Substitutions at the interface of a nanobody with a HicB-like antitoxin domain protein

The target is a HicB-like antitoxin domain-containing protein from Cytophagales.

Target sequence: MHEMKSRNYKVHITKQEDGGYMANIPSLQHCFSFGETIEEAIEHVKEALEGVLMVMEEKGLPIPDDNDVIEASITISESSSKNRLSNLVSA

Starting nanobody, numbered sequentially along the chain: QVQLQESGGGLVQAGGSLRLSCAVSGSISSFLFMDWYRQAPGKQRELVASLLGDGSTHYADSVKGRFTITRDNAKNTVYLQMNSLKPEDTAVYYCHAVRFSGRTFSRLERYWGQGTQVTVSS

The predicted pose of the binder on its target:
């Protein structure tokens, strides 16, 4: 049976100080690219990813998958730990 | 351009050992894959060992437990330690490397050495 495979990878975009963008694939070490726009950076990292996956398949290496990777965020109040003593000291 | 130069091949008795070296004319820390392939007469070239940029390794089943790929970043050199050699290991061994290149780091480039002959006599 020939299976059609569709692989999904999360892409992180980081704005650079020089005005461009870096795109990286967090589940694959060394898979990153640059572009002058976000769209260019994504296009370039997709090309890099396709190349890495092709080489890994040629070599018979296991191909990582990030379908089970879950991203979450945590919010922390910066003022609560620094200013509590000042609030306890009444004027 | 990156150049790869193998050395260390030769004639060895079955059960013996050889260490192959691959000197790289640039920094090896920039490569995604550093590999050894081999090709026996009349056969297709096959992957023997691969060293990935994260330090993980992969070996062909026929050489597992006998061959070890390592690197020395200070010397920009990759090694293949070959132990318990068999006549079936007779082949030309090639160093191979893959990295990203270009201003956007989106193109893969592959580099091959010229090969070094390993002959294992029974």
């Amino acid at each position: 049976m020939h299976e059609m495979k569709s692989r999904n990878y999360k892409v992180h975009i980081t704005k650079q100080e020089d005005g461009g963008y870096m795109a990286n694939i967090p589940s694959l070490q060394h898979c990153f690219s640059f572009g002058e726009t976000i769209e260019e950076a994504i296009e370039h990292v997709k090309e890099a990813l396709e190349g890495v996956l092709m080489v890994m398949e040629e070599k018979g290496l296991p191909i990582p998958d990030d379908n089970d990777v879950i991203e979450a965020s945590i919010t922390i109040s910066e003022s609560s730990s620094k200013n509590r003593l000042s609030n306890l000291v009444s004027a | 351009q990156v150049q790869l130069q193998e050395s260390g091949g030769g004639l060895v008795q079955a059960g013996g050992s050889l260490r192959l070296s691959c000197a790289v004319s640039g920094s090896i820390s920039s490569f995604l894959f550093m590999d050894w392939y081999r090709q026996a007469p009349g056969k297709q070239r096959e992957l023997v060992a691969s060293l990935l940029g994260d330090g993980s390794t992969h070996y062909a089943d026929s050489v597992k437990g006998r061959f070890t790929i390592t690197r020395d970043n200070a010397k920009n050199t990759v090694y293949l330690q070959m132990n318990s050699l068999k006549p079936e290991d007779t082949a030309v061994y090639y160093c191979h490397a893959v990295r990203f290149s270009g201003r956007t780091f989106s193109r893969l480039e592959r580099y091959w050495g010229q090969g070094t002959q390993v002959t294992v006599s029974s």

All structures described here, and all gains, losses and neutral effects, are computational estimates and have not been measured.

The first variant carries F105L in CDR3, where the binder's phenylalanine lies against target F32 and its backbone hydrogen bonds to target S33. Introduced into the starting design, which serves as the baseline, F105L produces no net change in predicted binding. Leucine keeps both interactions and also reaches target F34, while binder F100 picks up target C31. This strand apparently does not require an aromatic partner.

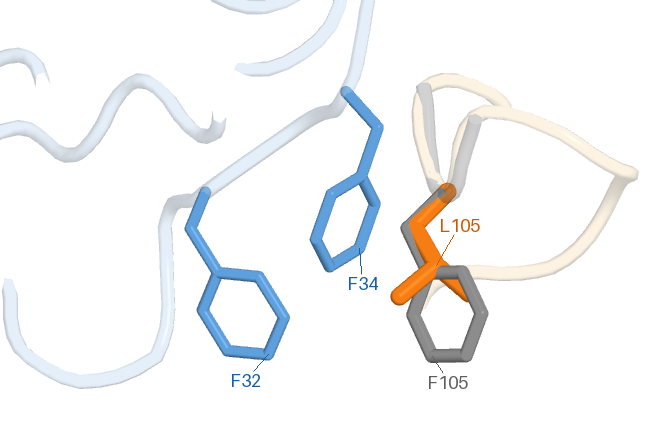
F105L beside target F32 and F34, with the old side chain in gray, the new one in orange and target residues in blue. In every panel, a dashed line is a polar contact in that particular model; a bond that most other predictions lack is treated as absent in the text.

F100V replaces a CDR3 ring that rests on A48 and V52 of a target helix. After F100V, the binder is predicted to hold the target more loosely than the baseline does. The variant cannot be placed reliably, so its contacts are unknown. Valine is hydrophobic but may be too short to reach these small helical side chains.

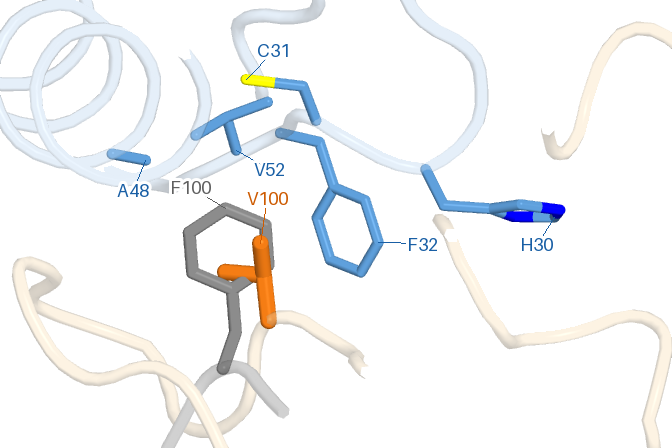
F100V with target H30, C31, F32, A48 and V52.

F33N alters a CDR1 residue that contacts target V55, M56, K59 and L61. With this substitution, the binder is predicted to underperform the baseline by a wide margin. No dependable bound structure emerges. A polar amide is probably a poor partner for this largely nonpolar patch, where it would shed water with few hydrogen bonds in return.

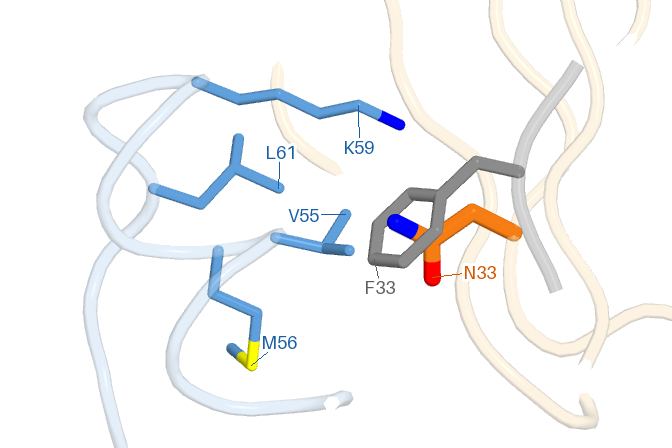
F33N with target V55, M56, K59 and L61.

S106V changes a CDR3 serine that sits against target H44. Introduced into the baseline, it leaves computed binding about the same. Valine retains target H44 and adds E47, although a nonpolar group beside a charged glutamate may contribute little.

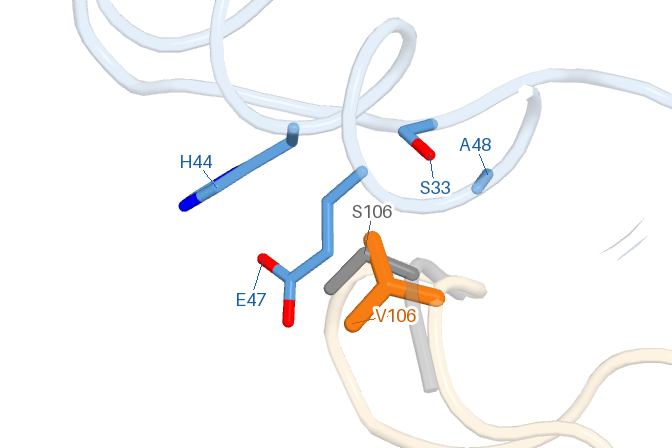
S106V with target S33, H44, E47 and A48.

The next variant combines L32D+F100G+F105Y+L108V. In CDR1, L32 touches target H30; in CDR3, F100 covers target A48 and V52, F105 meets target F32 and S33, and L108 lies over target G51. After these substitutions, the binder is expected to hold the target far more loosely than the baseline does. Its placement is uncertain. The combined loss of hydrophobic surface is a plausible cause, but the effect cannot be assigned to one substitution.

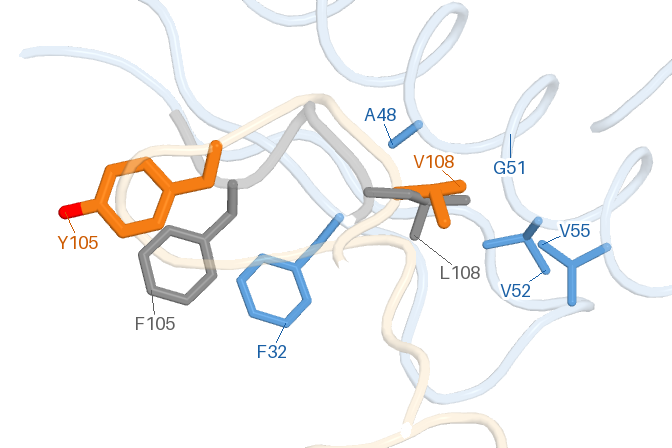
F105Y and L108V with target F32, A48, G51, V52 and V55.

L32F enlarges the CDR1 side chain next to target H30. In the prediction, this binder performs like the baseline. The ring keeps that contact and extends to target C31 and V52, which suggests that the site has room for more bulk without rewarding it.

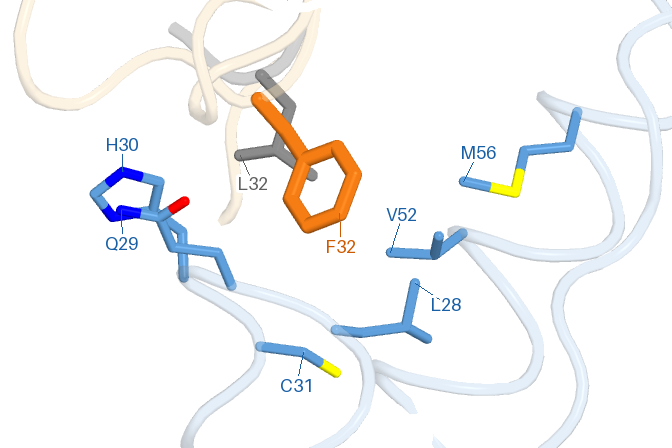
L32F with target L28, Q29, H30, C31, V52 and M56.

D35Y replaces the CDR1 aspartate that forms a salt bridge with target K59. Introduced into the baseline, it produces a large loss in predicted binding. The resulting complex is too uncertain to interpret. Tyrosine cannot balance the lysine's charge, and its ring may also crowd a site where binder framework residues Y37 and L47 already meet that lysine.

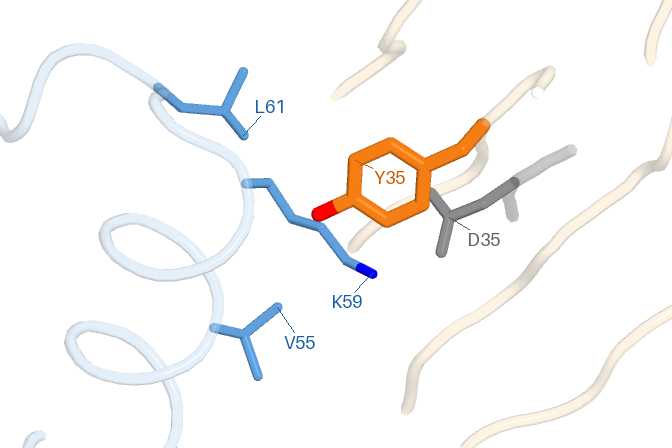
D35Y with target V55, K59 and L61.

F33V shortens the CDR1 side chain that spans target V55, M56, K59 and L61. After F33V, the modelled binder holds the target about as tightly as the baseline does. Valine keeps only target K59, against which binder D35 now also packs. Binder L32 trades target H30 for V52 and V55, and binder S106 loses target H44. Set against F33N, this suggests that nonpolar character matters more here than size, perhaps because a neighbour can cover some of the vacated surface.

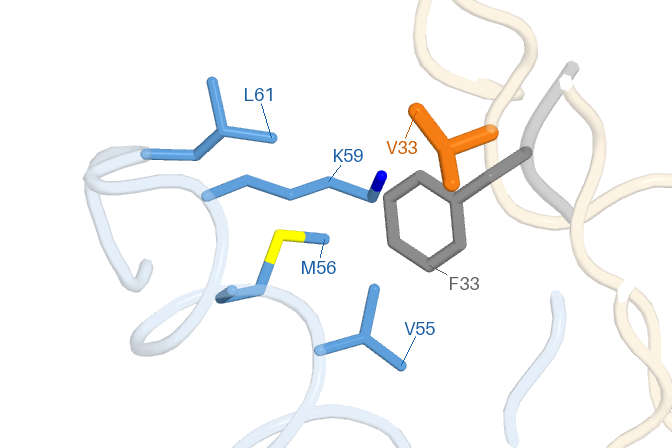
F33V with target V55, M56, K59 and L61.

F100L puts leucine in place of the CDR3 ring on target A48 and V52. With it, the binder is predicted to outperform the baseline, and the variant becomes the new baseline. Leucine sits against target C31 and A48, while binder L32 and F33 both gain contact with target V52. Leucine may provide the reach that valine lacks while leaving more room than phenylalanine for CDR1 to settle onto the helix.

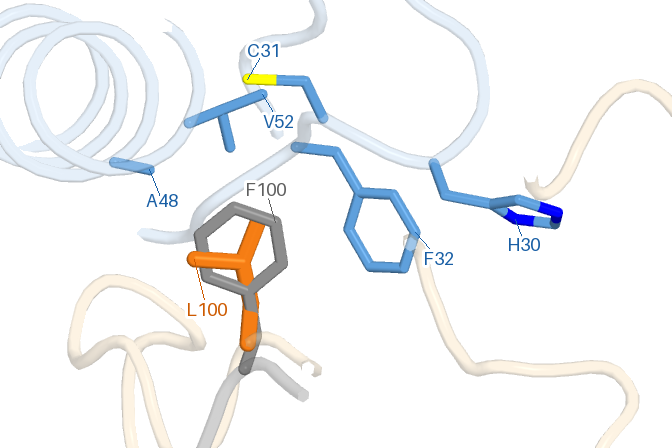
F100L with target H30, C31, F32, A48 and V52.

S50D introduces a charge at a CDR2 position that only grazes target K59 and L61. Added to the baseline, it produces a loss in computed binding. Aspartate remains at the margin of both residues and forms no salt bridge, although binder V98 gains target V55. The likely cost is a poorly compensated carboxylate near a lysine already paired with binder D35.

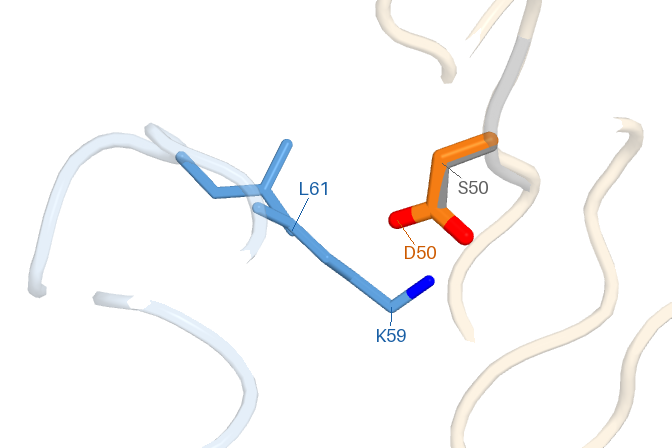
S50D with target K59 and L61.

L52T+F105L+S106T+R110H spans CDR2 and CDR3. Binder L52 lies near target L61, F105 rests on target F32 and F34, S106 meets target H44, and R110 forms a salt bridge with target E58. After these substitutions, the predicted hold on the target is about as tight as the baseline's, and none is kept. Binder L105 preserves the strand contacts and T106 adds target E47, whereas T52 and H110 only brush target L61 and V55, respectively. The salt bridge disappears, as does a contact between binder L108 and target V55. Either these losses are minor or other changes offset them.

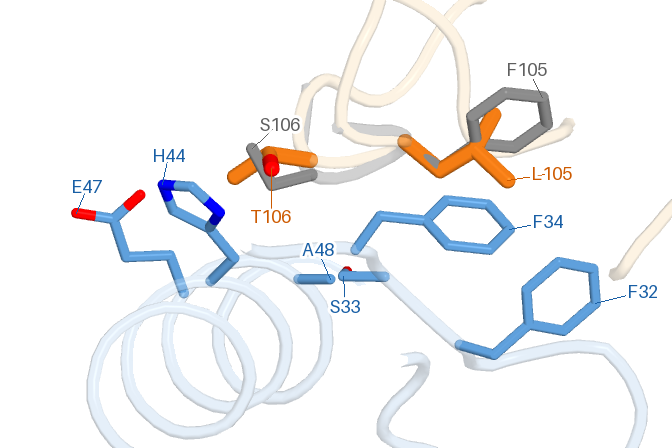
F105L and S106T with target F32, S33, F34, H44, E47 and A48.

S106V is now made alongside binder L100, again replacing the serine next to target H44. In this setting, the binder is predicted to underperform the baseline. Valine contacts target A48 instead, and binder T104 loses its backbone hydrogen bond to target F34 and its packing on target F34 and H44, gaining a backbone hydrogen bond to that histidine. Disturbed pairing between CDR3 and the target strand may explain why a previously neutral substitution is now costly.

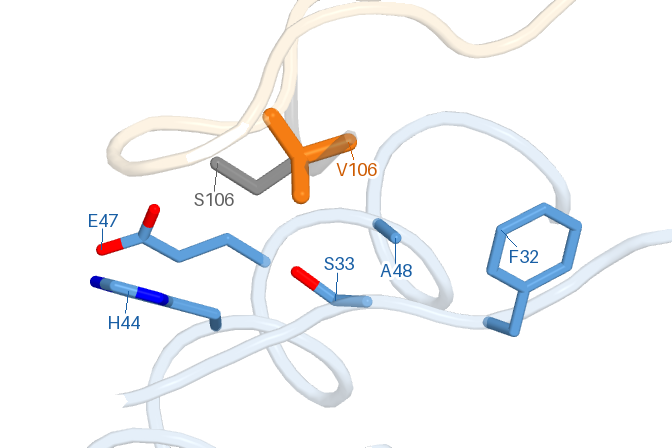
S106V with target F32, S33, H44, E47 and A48.

D54L exchanges a CDR2 aspartate that lies against target Q29. Introduced into the baseline, it lowers predicted binding. Leucine still touches the glutamine, while binder V98 gains target V55 and binder L32 loses target V52. A polar side chain may suit this loop residue better, though the contacts do not establish the cause.

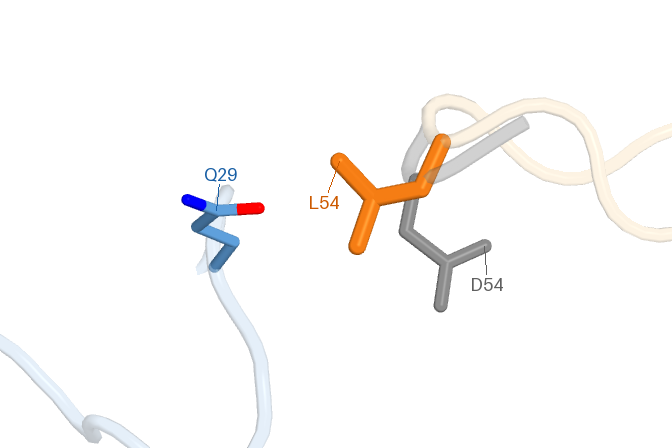
D54L with target Q29.

S30L lengthens a CDR1 side chain that has no consistent contact with the target. After S30L, the binder is expected to hold the target more tightly than the baseline does, and the substitution is carried forward with F100L. Leucine reaches target H30 and F32, and binder L32 gains target C31. The benefit probably comes from covering ring surfaces that serine cannot reach, which widens the interface.

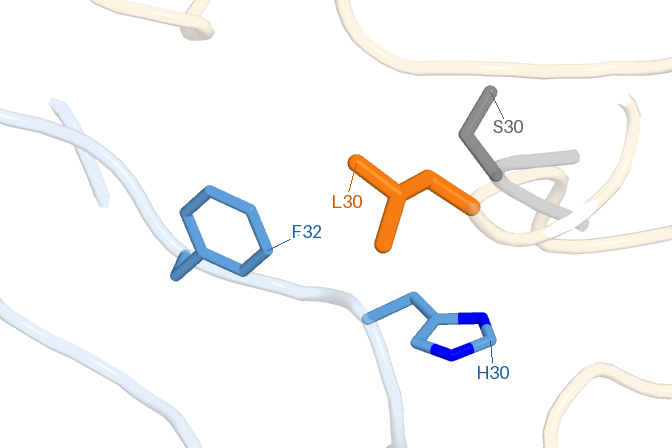
S30L with target H30 and F32.

S29V changes the adjacent CDR1 residue, which makes a backbone hydrogen bond to target H30. The modelled binder performs like the baseline. The bond persists and valine adds no contact, as is reasonable for a position that engages the target through its main chain.

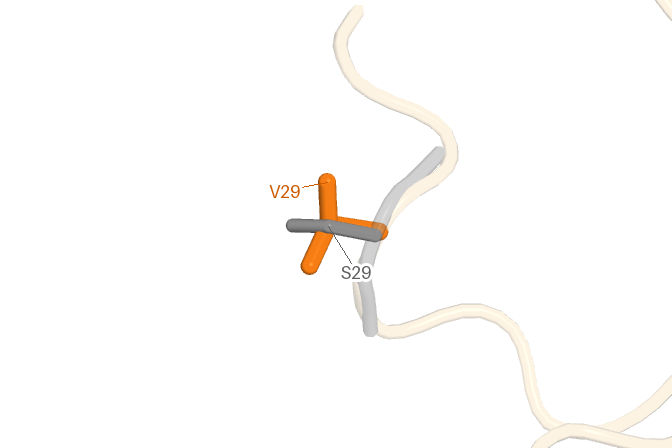
S29V, with no target residue near enough to be drawn.

F31N+S50Y+L100G+T104D alters all three CDRs. Binder F31 makes a backbone hydrogen bond to target H30, S50 skims target K59 and L61, and L100 contacts target C31 and A48. Binder T104 pairs its backbone with target F34 and lies against that residue and target H44. Introduced together, the substitutions produce a large predicted loss in binding. No trustworthy arrangement of the complex is obtained. Glycine at binder position 100 removes packing and adds flexibility, and it also appears in the earlier combination that fares badly, but neither variant isolates it.

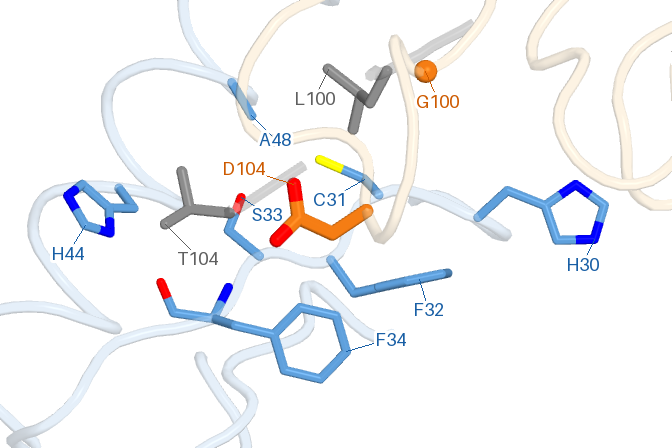
T104D and L100G laid onto the earlier design's pose, with target H30, C31, F32, S33, F34, H44 and A48.

L52G removes a CDR2 side chain that makes only glancing contact with target M56 and L61. After L52G, the computed hold on the target is looser than the baseline's. Glycine has no stable contact, and although binder V98 gains target V55, CDR1 loses interactions: S29 with target H30, L32 with target C31, and F33 with target V52. A side chain at binder position 52 may therefore support the neighbouring loop, a role that threonine could also fill in the earlier neutral combination.

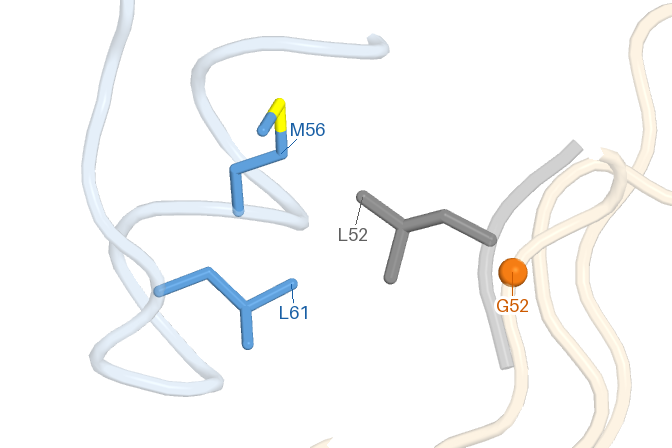
L52G with target M56 and L61.

F105M places a flexible side chain where the CDR3 ring rests on target F32 and F34. This binder is predicted to perform like the baseline. Methionine retains both contacts and the backbone hydrogen bond to target S33, while binder T104 loses its packing on target F34. As with leucine, another sizeable hydrophobic residue seems sufficient.

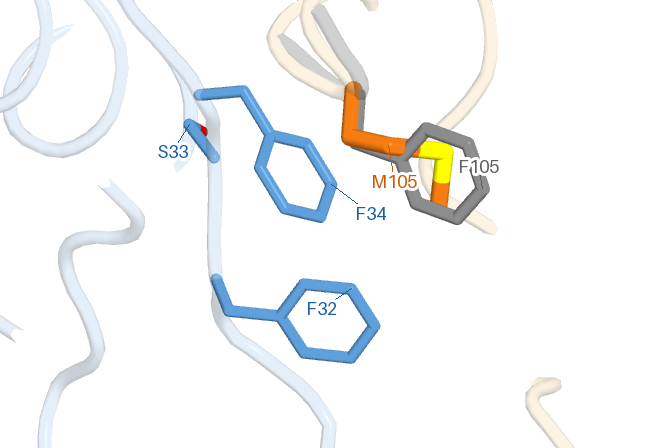
F105M with target F32, S33 and F34.

In H58Y+F105Y+S106T+R110H, the CDR2 histidine being replaced touches target L61 and P62. In CDR3, F105 lies along target F32 to F34, S106 meets target H44, and R110 pairs with target E58. Introduced into the baseline, the set produces a gain in predicted binding and is retained. Both tyrosines keep their predecessors' contacts, binder T106 adds target E47, and binder H110 gives up the salt bridge for a faint contact with target V55. Because S106T and R110H also occur in a neutral combination, the tyrosines are plausible contributors. That combination also carries L52T and F105L, however, so no single substitution can be credited.

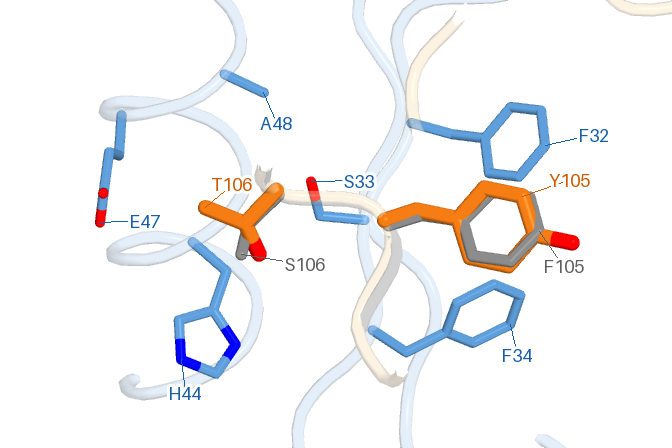
F105Y and S106T with target F32, S33, F34, H44, E47 and A48.

The best design overall carries S30L+H58Y+F100L+F105Y+S106T+R110H. It is predicted to bind far better than the starting nanobody, and its interface is modelled with moderate confidence.

Final sequence: QVQLQESGGGLVQAGGSLRLSCAVSGSISLFLFMDWYRQAPGKQRELVASLLGDGSTYYADSVKGRFTITRDNAKNTVYLQMNSLKPEDTAVYYCHAVRLSGRTYTRLEHYWGQGTQVTVSS

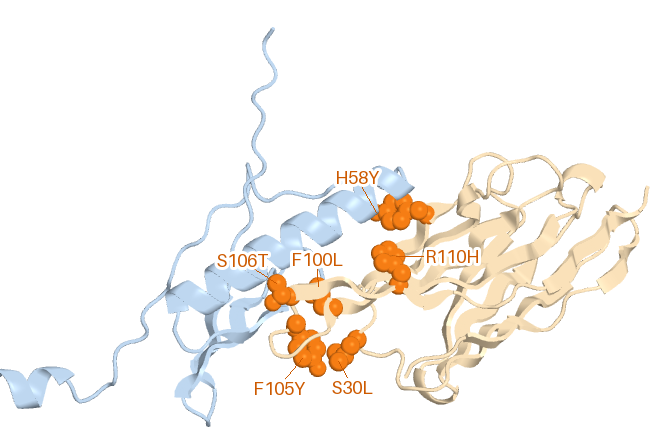
The final complex, with the target in pale blue, the binder in pale orange and side chains that differ from the start as orange spheres.

Taken together, the predictions favor a binder that covers the target's nonpolar surface from A48 to L61 and supplies a charged partner for target K59. Binder D35 provides that charge, with Y37 and L47 also meeting the lysine. Binder position 33 calls for a hydrophobic residue, either phenylalanine or valine, and leucine is the best of those tried at position 100, against target C31 and A48. Leucine at binder position 30 extends the interface to target F32, while position 32 accepts leucine or phenylalanine.

Along the target strand, the predictions favor preserving the backbone hydrogen bonds from binder positions 104 and 105 to target F34 and S33, with several sizeable nonpolar or aromatic side chains acceptable at 105. Binder Y58, Y105, T106 and H110 are favored as a group, in which the salt bridge to target E58 is dispensable. The binder changes to avoid are asparagine at 33, tyrosine in place of D35, an added acid at 50, glycine at 52, leucine at 54, a side chain shorter than leucine at 100, and valine at 106 once L100 is present.